Side-chain changes in a minibinder against a flavin reductase family protein

The surface covered by this binder took in a helix bearing an exposed glutamate, the glycine-rich loop after it, a patch of threonines and tyrosines, and a positively charged stretch of another helix. It belonged to a flavin reductase family protein from Alphaproteobacteria, and the binder was a helical miniprotein of 85 residues. Every structure and outcome here came from computation, with nothing measured in an assay.

Target sequence: MTPELNSAFKAAMRRLAATVTVLSTTAENGSRHGMTATAVTSVSADPPAVLACVNRSAALHAQLGLGRRLCINLLHCSQQRLSEVFAGGMEGDIRFNEGDWLNNAEGVPYLADAQANIFCEIEALHAYGTHSVCIGRVTSAVCRADVAPLVYQDGTYMCTGPLVE

Starting binder: HKNFADLSPEEKQEAAEEFMKEAKKLVQESFKDPEGFSKEFNKENGLDPDKVLTGTDLFKFFRDEAEEMGMDYDKHLDEYFPFFQ

Predicted starting complex, target first:
């Protein structure tokens, strides 16, 4: 890829506003893994399914597999620090001391005060370039009553609001 | 000292890697003690010592530092700060 194309692509992607999530799972040995991600979207209503694009070099990528379970934690707009912790601000299990982390009945870690928790079972993994496209069938979802997602755009964190007149 | 622009391609790569490793180290230190780190960092850099810096604040500071020296910060960003683009 030419330097000109690389710069243009990055500039274009900075304009794409995205809801910030933390992906969370447990390894077979019981250790907890998590990473901040914005490349998350719905795929299907029936069955309910979501997609996440995960960098193949990320530690969490090694924990992905067919039949494995994970949680997609949509962050509340007050949770910028948590996003930064799981985006490389900290490393290792000490990251889970930031925020109110619990485990569901299957042992999957989730953020109790997230904007929403989407629990899923992985049904497809497709490598493409630097990332794998991970498709998860949704098994459970829980939402906070207030709708105030954390958004990331052009290097800046923000809340959302209605259009101003 | 030698300006970044005058370095050989190999020297530029090495200097950029050292800059990015130090930047990542400082970001991680800020998360261990946000108030203490911010007070010392801001004083050293002539900034408001009472402002507690976020990871985003530090990312922008290091981007500005790299640009002043002529280093292409964005070229190295994915390896060291993959989210903060």
């Amino acid at each position: 890829m030419t330097p000109e194309l690389n710069s243009a692509f990055k500039a274009a992607m900075r304009r794409l506003a995205a809801t910030v999530t933390v992906l969370s799972t447990t390894a077979e040995n019981g250790s907890r893994h998590g990473m901040t991600a914005t490349a998350v979207t719905s795929v299907s209503a029936d069955p309910p399914a979501v997609l996440a694009c995960v960098n193949r070099s990320a530690a969490l990528h090694a924990q992905l597999g067919l039949g494995r379970r994970l949680c997609i934690n949509l962050l509340h707009c007050s949770q910028q620090r948590l996003s930064e912790v799981f985006a490389g601000g900290m490393e290792g299990d000490i990251r889970f001391n930031e925020g109110d982390w619990l485990n569901n009945a299957e042992g999957v870690p989730y953020l109790a005060d997230a904007q929403a928790n989407i629990f899923c079972e992985i049904e497809a993994l497709h490598a493409y370039g630097t990332h794998s496209v991970c498709i998860g069938r949704v098994t459970s979802a829980v939402c906070r009553a207030d709708v105030a997602p954390l958004v990331y755009q052009d290097g800046t964190y923000m809340c959302t609001g209605p259009l101003v007149e | 000292h030698k300006n970044f622009a005058d370095l050989s391609p190999e020297e530029k790569q090495e200097a950029a890697e050292e800059f990015m490793k130090e930047a990542k180290k400082l970001v991680q230190e800020s998360f261990k003690d946000p108030e203490g780190f911010s007070k010392e960092f801001n004083k050293e850099n002539g900034l408001d010592p009472d402002k507690v810096l976020t990871g985003t604040d530090l990312f922008k500071f290091f981007r500005d530092e790299a640009e002043e020296m002529g280093m292409d910060y964005d070229k190295h960003l994915d390896e060291y700060f993959p989210f903060f683009q």

Each design was made from the best one so far, called the reference, and compared with it. All changes were to the binder, and the starting sequence was the first reference.

1. K24Q/R63D/F83Y/F84I changed two charged residues and two rings in the binder's tail. Lys24 had formed a salt bridge with target Glu91, and Arg63 had sat near the like charge of target Arg14. Phe83 had rested on the target's Val20, Thr36, Thr38, Ala87, Tyr152 and Tyr157, and Phe84 on its Glu84 and Ala87. The design ranked lower. It could not be placed reliably on the target, so no contacts were available to show which change hurt.

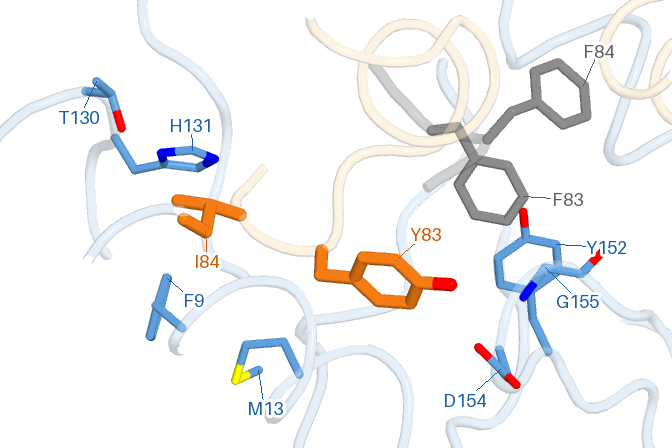
F83Y/F84I overlaid on the reference pose near target Phe9, Met13 and Tyr152, with old side chains gray, new ones orange and target residues blue. Dashes in these pictures mark polar contacts in a single prediction; only those that persist from model to model count as bonds in the text.

2. Q13E/F31L/G55A/T56I altered the first and third helices. Gln13 had no lasting contact, while Phe31 had lain against target Arg81, Glu84, Val85, Gly89 and Met90. Gly55 and Thr56 had made backbone hydrogen bonds to target Glu84, and the threonine side chain had bonded to it too. Predicted binding was stronger, and this became the reference. Leu31 covered a smaller area, Ala55 packed against target Glu84, and Ile56 reached target Tyr157, with the backbone bonds intact. Binder Lys60 gained a hydrogen bond to the backbone of target Gly155, while binder Gln28 lost its bonds to target Gly88 and Glu91. Added nonpolar packing may have outweighed the lost polar contacts, though no single change could be credited.

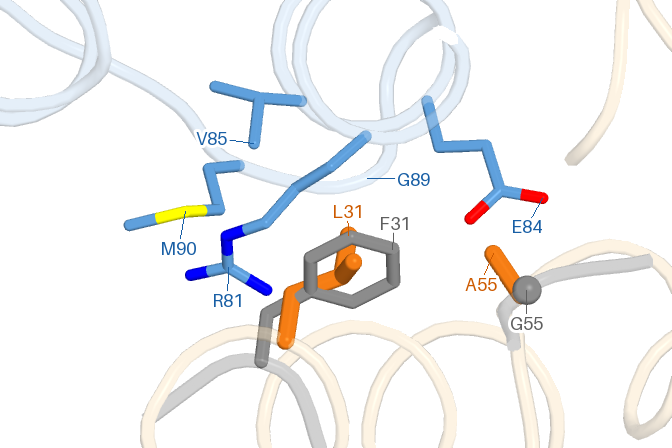
F31L/G55A beside target Arg81, Glu84, Val85, Gly89 and Met90.

3. L77E put an acid in the fourth helix, where Leu77 had only grazed target Lys10. The result was expected to be a weaker binder. Glu77 formed no salt bridge or other steady contact. Binder Phe84 took over target Val20 and Thr38 from Phe83, and binder Lys60 lost its hydrogen bond, suggesting that the leucine had helped position the tail indirectly.

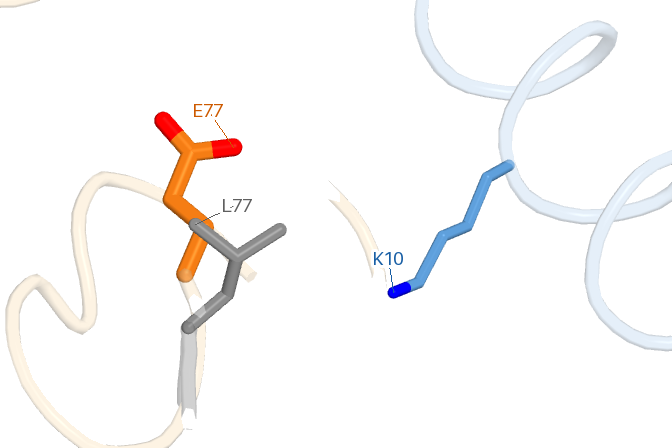
L77E with target Lys10.

4. L31F/V52I restored the ring in the first helix and enlarged a loop residue that had no steady target contact. Leu31 had touched target Glu84, Gly89 and Met90 and made a backbone hydrogen bond to target Arg81. This pair ranked lower. Phe31 added packing on target Arg81 and Val85, and binder Gln28 regained its hydrogen bonds, but the backbone bond to Arg81 disappeared. Leucine may have seated the helix better here, although V52I could also have contributed.

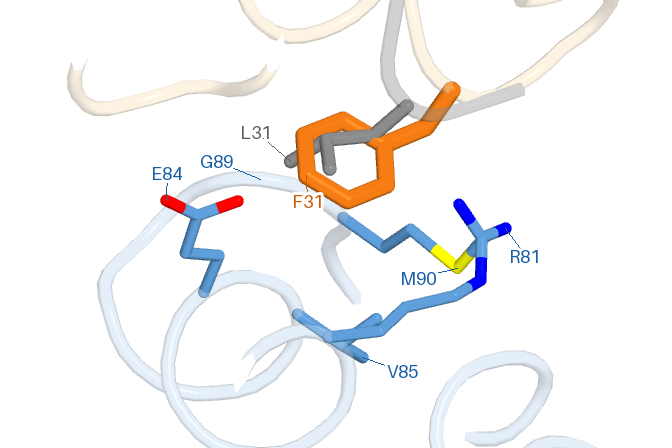
L31F among target Arg81, Glu84, Val85, Gly89 and Met90.

5. F83N/Q85H changed the tail, where Phe83 had spanned the target's threonine and tyrosine patch and Gln85 had hydrogen-bonded to target Lys10. Predicted binding weakened. Asn83 reached only target Thr36 and Ala87, His85 lay against target Met13, and binder Lys60 lost its bond. A small amide was probably a poor substitute for a broad nonpolar ring, but the two changes were not separated.

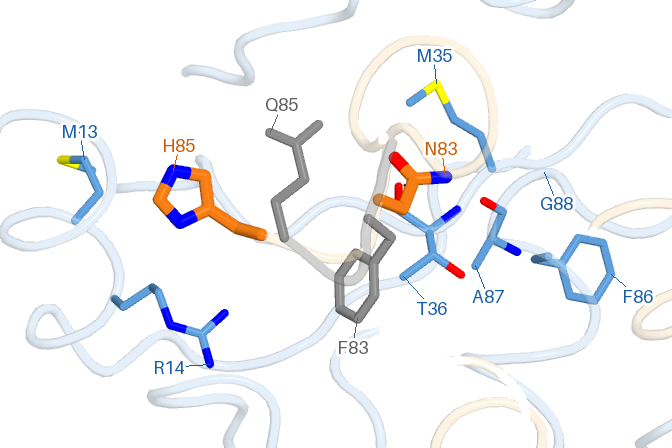
F83N/Q85H near target Met13, Arg14, Thr36 and Ala87.

6. L31Q/I56R/K60N/F84M involved both interface helices and the tail. Leu31 had sat by target Gly89 and Met90, Ile56 on target Tyr157, Lys60 at target Gly155, and Phe84 against target Glu84, Tyr152 and Tyr157. The design ranked far lower, and its position on the target was uncertain. Putting polar side chains at two nonpolar contacts was one plausible cause.

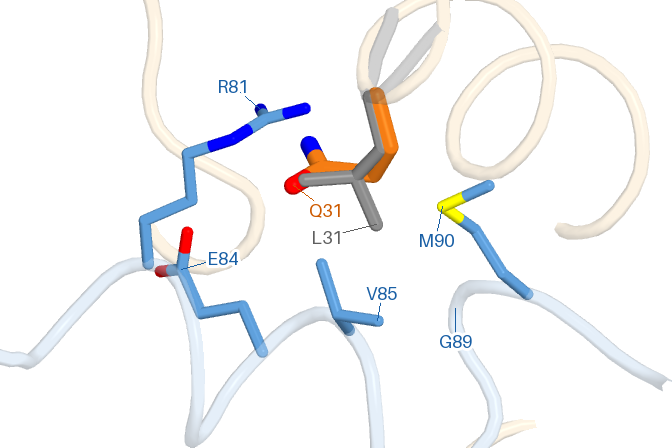
L31Q overlaid on the reference pose by target Glu84, Gly89 and Met90.

7. K60Q/P82M replaced the third-helix lysine that had bonded to target Gly155 and a tail proline that had brushed target Ala87. Binding was predicted to be weaker. Neither new residue held a contact, the binder shifted, and its Phe83 left target Val20, Thr38 and Tyr152. The lost hydrogen bond, a tail loosened by removing the rigid proline, or both could have been responsible.

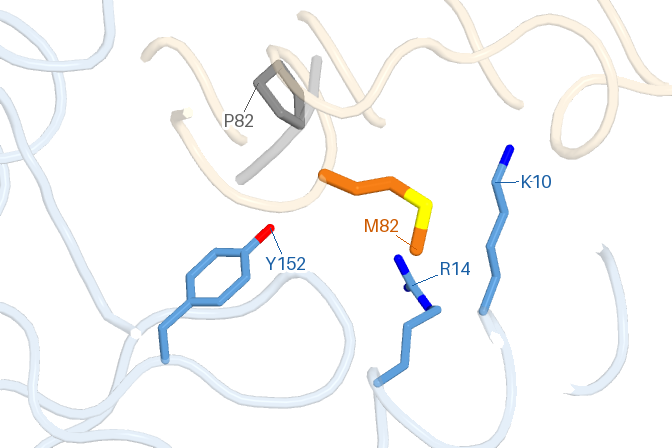
P82M near target Lys10, Arg14 and Tyr152, with the reference binder overlaid on the new pose.

8. Q28S/F59I shortened first-helix Gln28, which had leaned on target Gly89, and replaced third-helix Phe59, which had no stable target contact. This design ranked higher, and both changes were carried forward. Ser28 hydrogen-bonded to the backbone of target Gly89. Binder Pro34 met target Arg81, Phe84 traded packing on target Tyr152 for Ala87, and Gln85 gained a backbone bond to target Arg14. A short hydroxyl side chain seemed suited to the exposed backbone of a glycine loop, though Ile59 may have helped from within the binder.

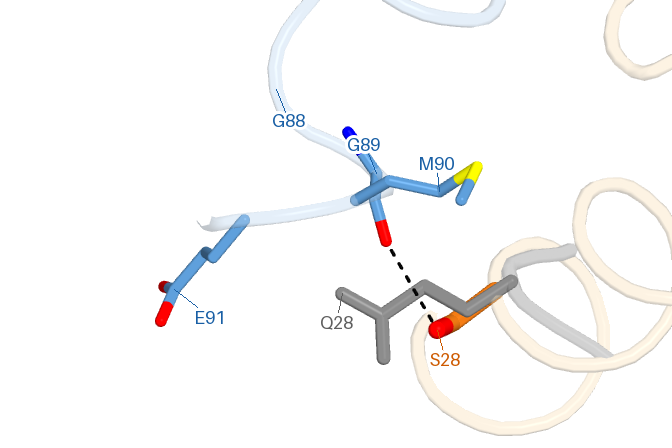
Q28S beside target Gly88, Gly89, Met90 and Glu91.

9. A55R placed a long, positive side chain at the start of the third helix, where Ala55 had both packed against target Glu84 and bonded to it through the backbone. Predicted binding was far weaker, and no dependable arrangement of the complex emerged. Despite the opposite charges, arginine probably lacked room where the helix approached the glutamate so closely.

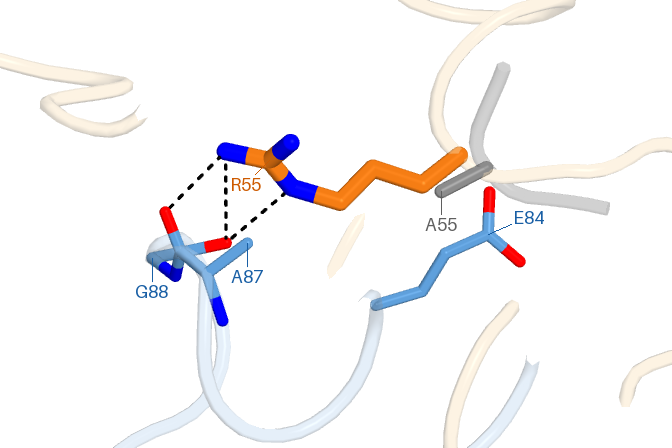
A55R with target Glu84, Ala87 and Gly88.

10. F84L removed a tail ring that had touched target Glu84, Ala87 and Tyr157, at a residue with a backbone hydrogen bond to target Tyr152. The leucine version ranked lower. Leu84 lay on target Thr36, Thr38 and Tyr152, while binder Phe83 lost both threonines and Gln85 lost its bond to target Arg14. The leucine apparently took part of its neighbour's place and left its own unfilled.

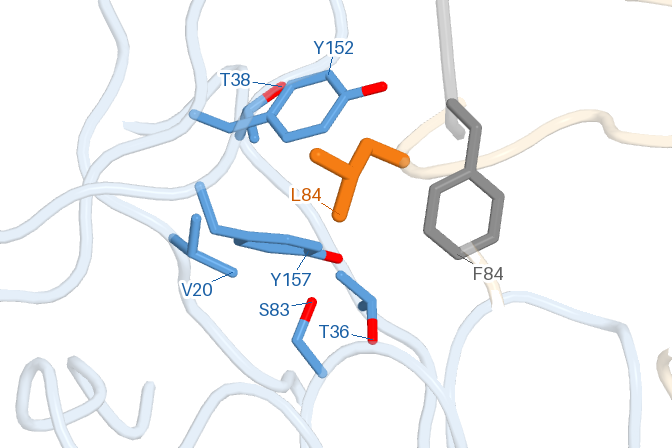
F84L near target Thr36, Thr38, Tyr152 and Tyr157, with the reference binder overlaid on the new pose.

11. L31R/K60S/F84M/Q85E changed Leu31, which had adjoined target Met90, and Lys60, which had bonded to target Gly155. In the tail, Phe84 had lain among target Glu84, Ala87 and Tyr157, and Gln85 had made backbone bonds to target Arg14 and Tyr152. This was expected to be a much weaker binder. Its contacts could not be read with confidence. Like design 6, it combined a polar residue at binder position 31 with Met84 and the loss of Lys60, any of which might have mattered.

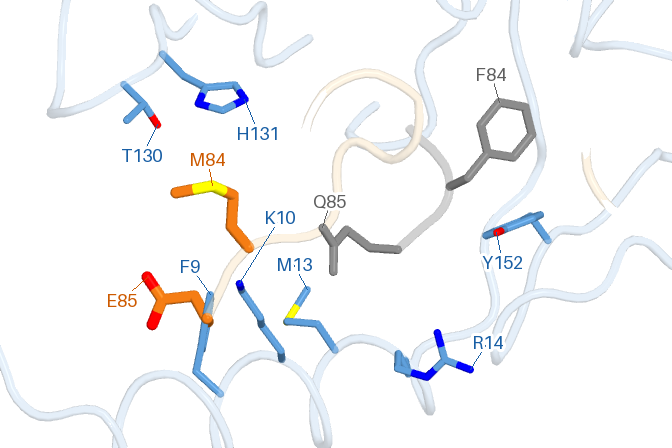
F84M/Q85E overlaid on the reference pose near target Lys10, Arg14 and Tyr152.

12. A55I/I56Y/K60H/F83V enlarged the two residues that had held target Glu84, replaced the lysine at target Gly155, and shrank the side chain covering the target's threonines and tyrosines. The design fell far below the reference in rank, with no trustworthy placement. Crowding at binder position 55 would have been consistent with A55R, but the other changes offered competing explanations.

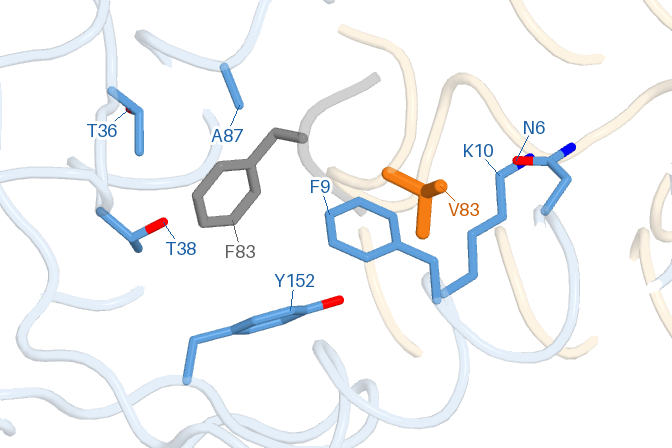
F83V overlaid on the reference pose near target Thr36, Thr38, Ala87 and Tyr152.

13. T54A/I56S/F83V/F84L made four side chains smaller. Loop residue Thr54 had lightly contacted target Gln80 and Glu84, Ile56 had packed against target Tyr157, and both phenylalanines had shared that tyrosine and target Ala87. Predicted binding was much weaker, and the binder found no well-defined position. Too much nonpolar surface was probably removed at once.

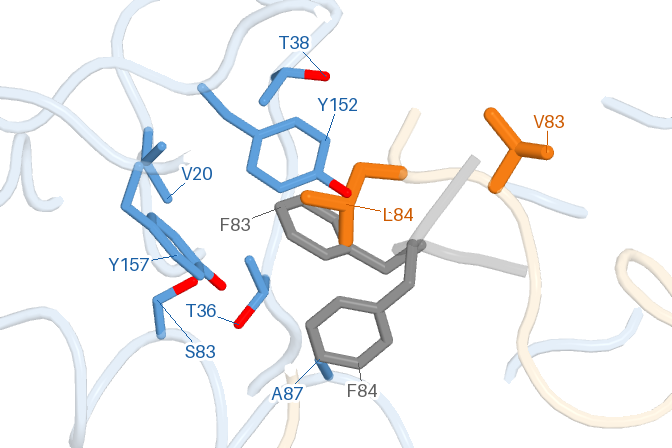
F83V/F84L overlaid on the reference pose by target Thr36, Thr38, Tyr152 and Tyr157.

14. F84I put a branched aliphatic side chain where the ring had met target Glu84, Ala87 and Tyr157. It ranked lower. The binder shifted, Ile84 settled on target Val20, Thr36, Thr38, Tyr152 and Tyr157, and binder Phe83 lost the threonines and Tyr157. As with leucine, the new contacts seemed to come at the neighbouring ring's expense.

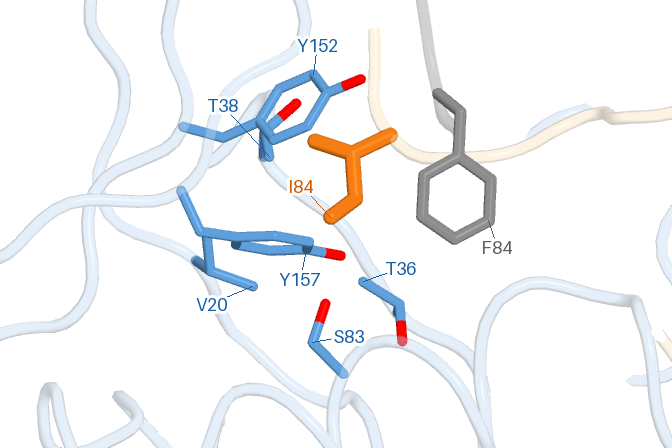
F84I near target Val20, Thr36, Thr38 and Tyr157, with the reference binder overlaid on the new pose.

15. L31F/K60R/F84W/Q85K enlarged Leu31 beside target Met90, Lys60 at target Gly155 and Phe84 on target Tyr157, and gave a positive side chain to the last residue, which had bonded to target Arg14 and Tyr152. A weaker binder was predicted. Trp84 kept the old ring's packing partners and hydrogen-bonded to target Tyr157, and Phe31 added target Val85. However, Arg60 had no steady contact, Lys85 kept only the bond to Arg14, and binder Ser28 and Pro34 lost their respective hydrogen bond and packing. The extra bulk may have improved local contacts while unseating others.

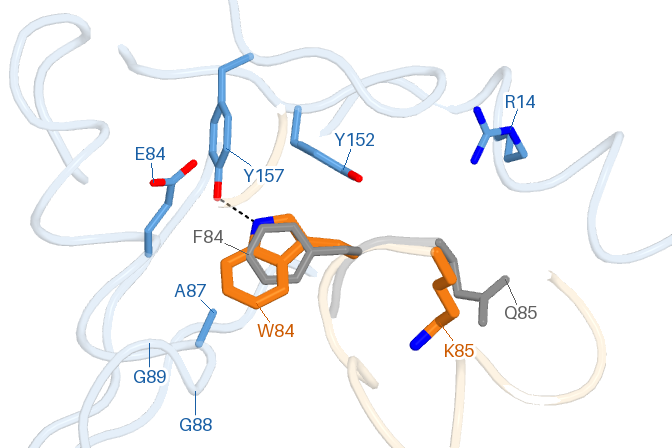
F84W/Q85K among target Arg14, Glu84, Ala87, Tyr152 and Tyr157.

16. K32Y replaced a first-helix lysine that had lain against target Met90. Predicted binding grew stronger, and the change was kept. Tyr32 retained Met90, reached target Ile94 and hydrogen-bonded to the backbone of target Glu91, while binder Lys60 gained a bond to target Thr156. Tyrosine likely suited this spot by offering both a ring for the nonpolar side chains and a hydroxyl for the backbone.

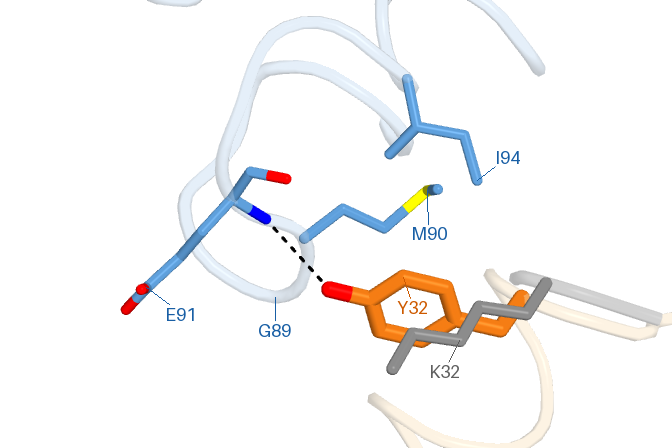
K32Y beside target Gly89, Met90, Glu91 and Ile94.

Design 16 was the best overall. It carried Q13E/Q28S/F31L/K32Y/G55A/T56I/F59I, ranked far higher than the start, and had a confidently predicted interface.

Final binder: HKNFADLSPEEKEEAAEEFMKEAKKLVSESLYDPEGFSKEFNKENGLDPDKVLTAIDLIKFFRDEAEEMGMDYDKHLDEYFPFFQ

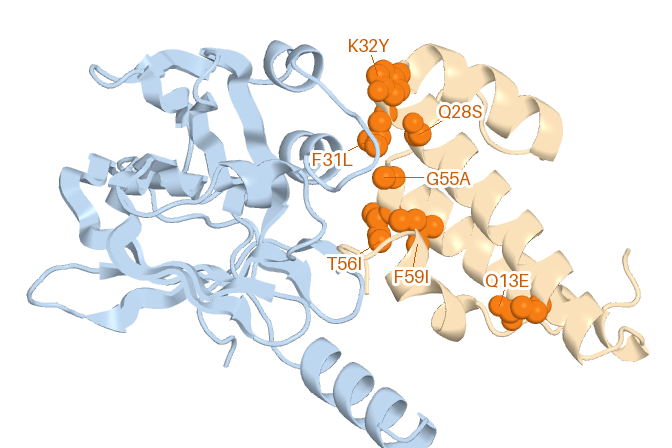
The whole final complex, with the target pale blue, the binder pale orange and side chains that differ from the start shown as orange spheres.

The predictions favored a binder that held this target in three places. Along the target's loop from Gly89 to Glu91, they favored a short hydrogen-bonding residue at binder position 28, leucine at 31 and tyrosine at 32, although only the tyrosine was tested alone. At target Glu84, they favored backbone hydrogen bonds from binder positions 55 and 56, with a small side chain at 55, isoleucine at 56 against target Tyr157, and Lys60 reaching target Gly155 and Thr156. On the threonine and tyrosine patch, they favored phenylalanines at both binder positions 83 and 84, flanked by the backbone bonds of Gln85 and a salt bridge from binder Asp78 to target Lys10.

The clearest things to avoid, each tested singly, were arginine at binder position 55, glutamate at 77, and leucine or isoleucine at 84. Polar residues at 31, smaller ones at 83 and replacements for Lys60 were also disfavored, but only in combination with other changes. Several lower-ranked designs gained contacts at a changed residue while losing them elsewhere, so the predictions favored additions that left all three holds in place.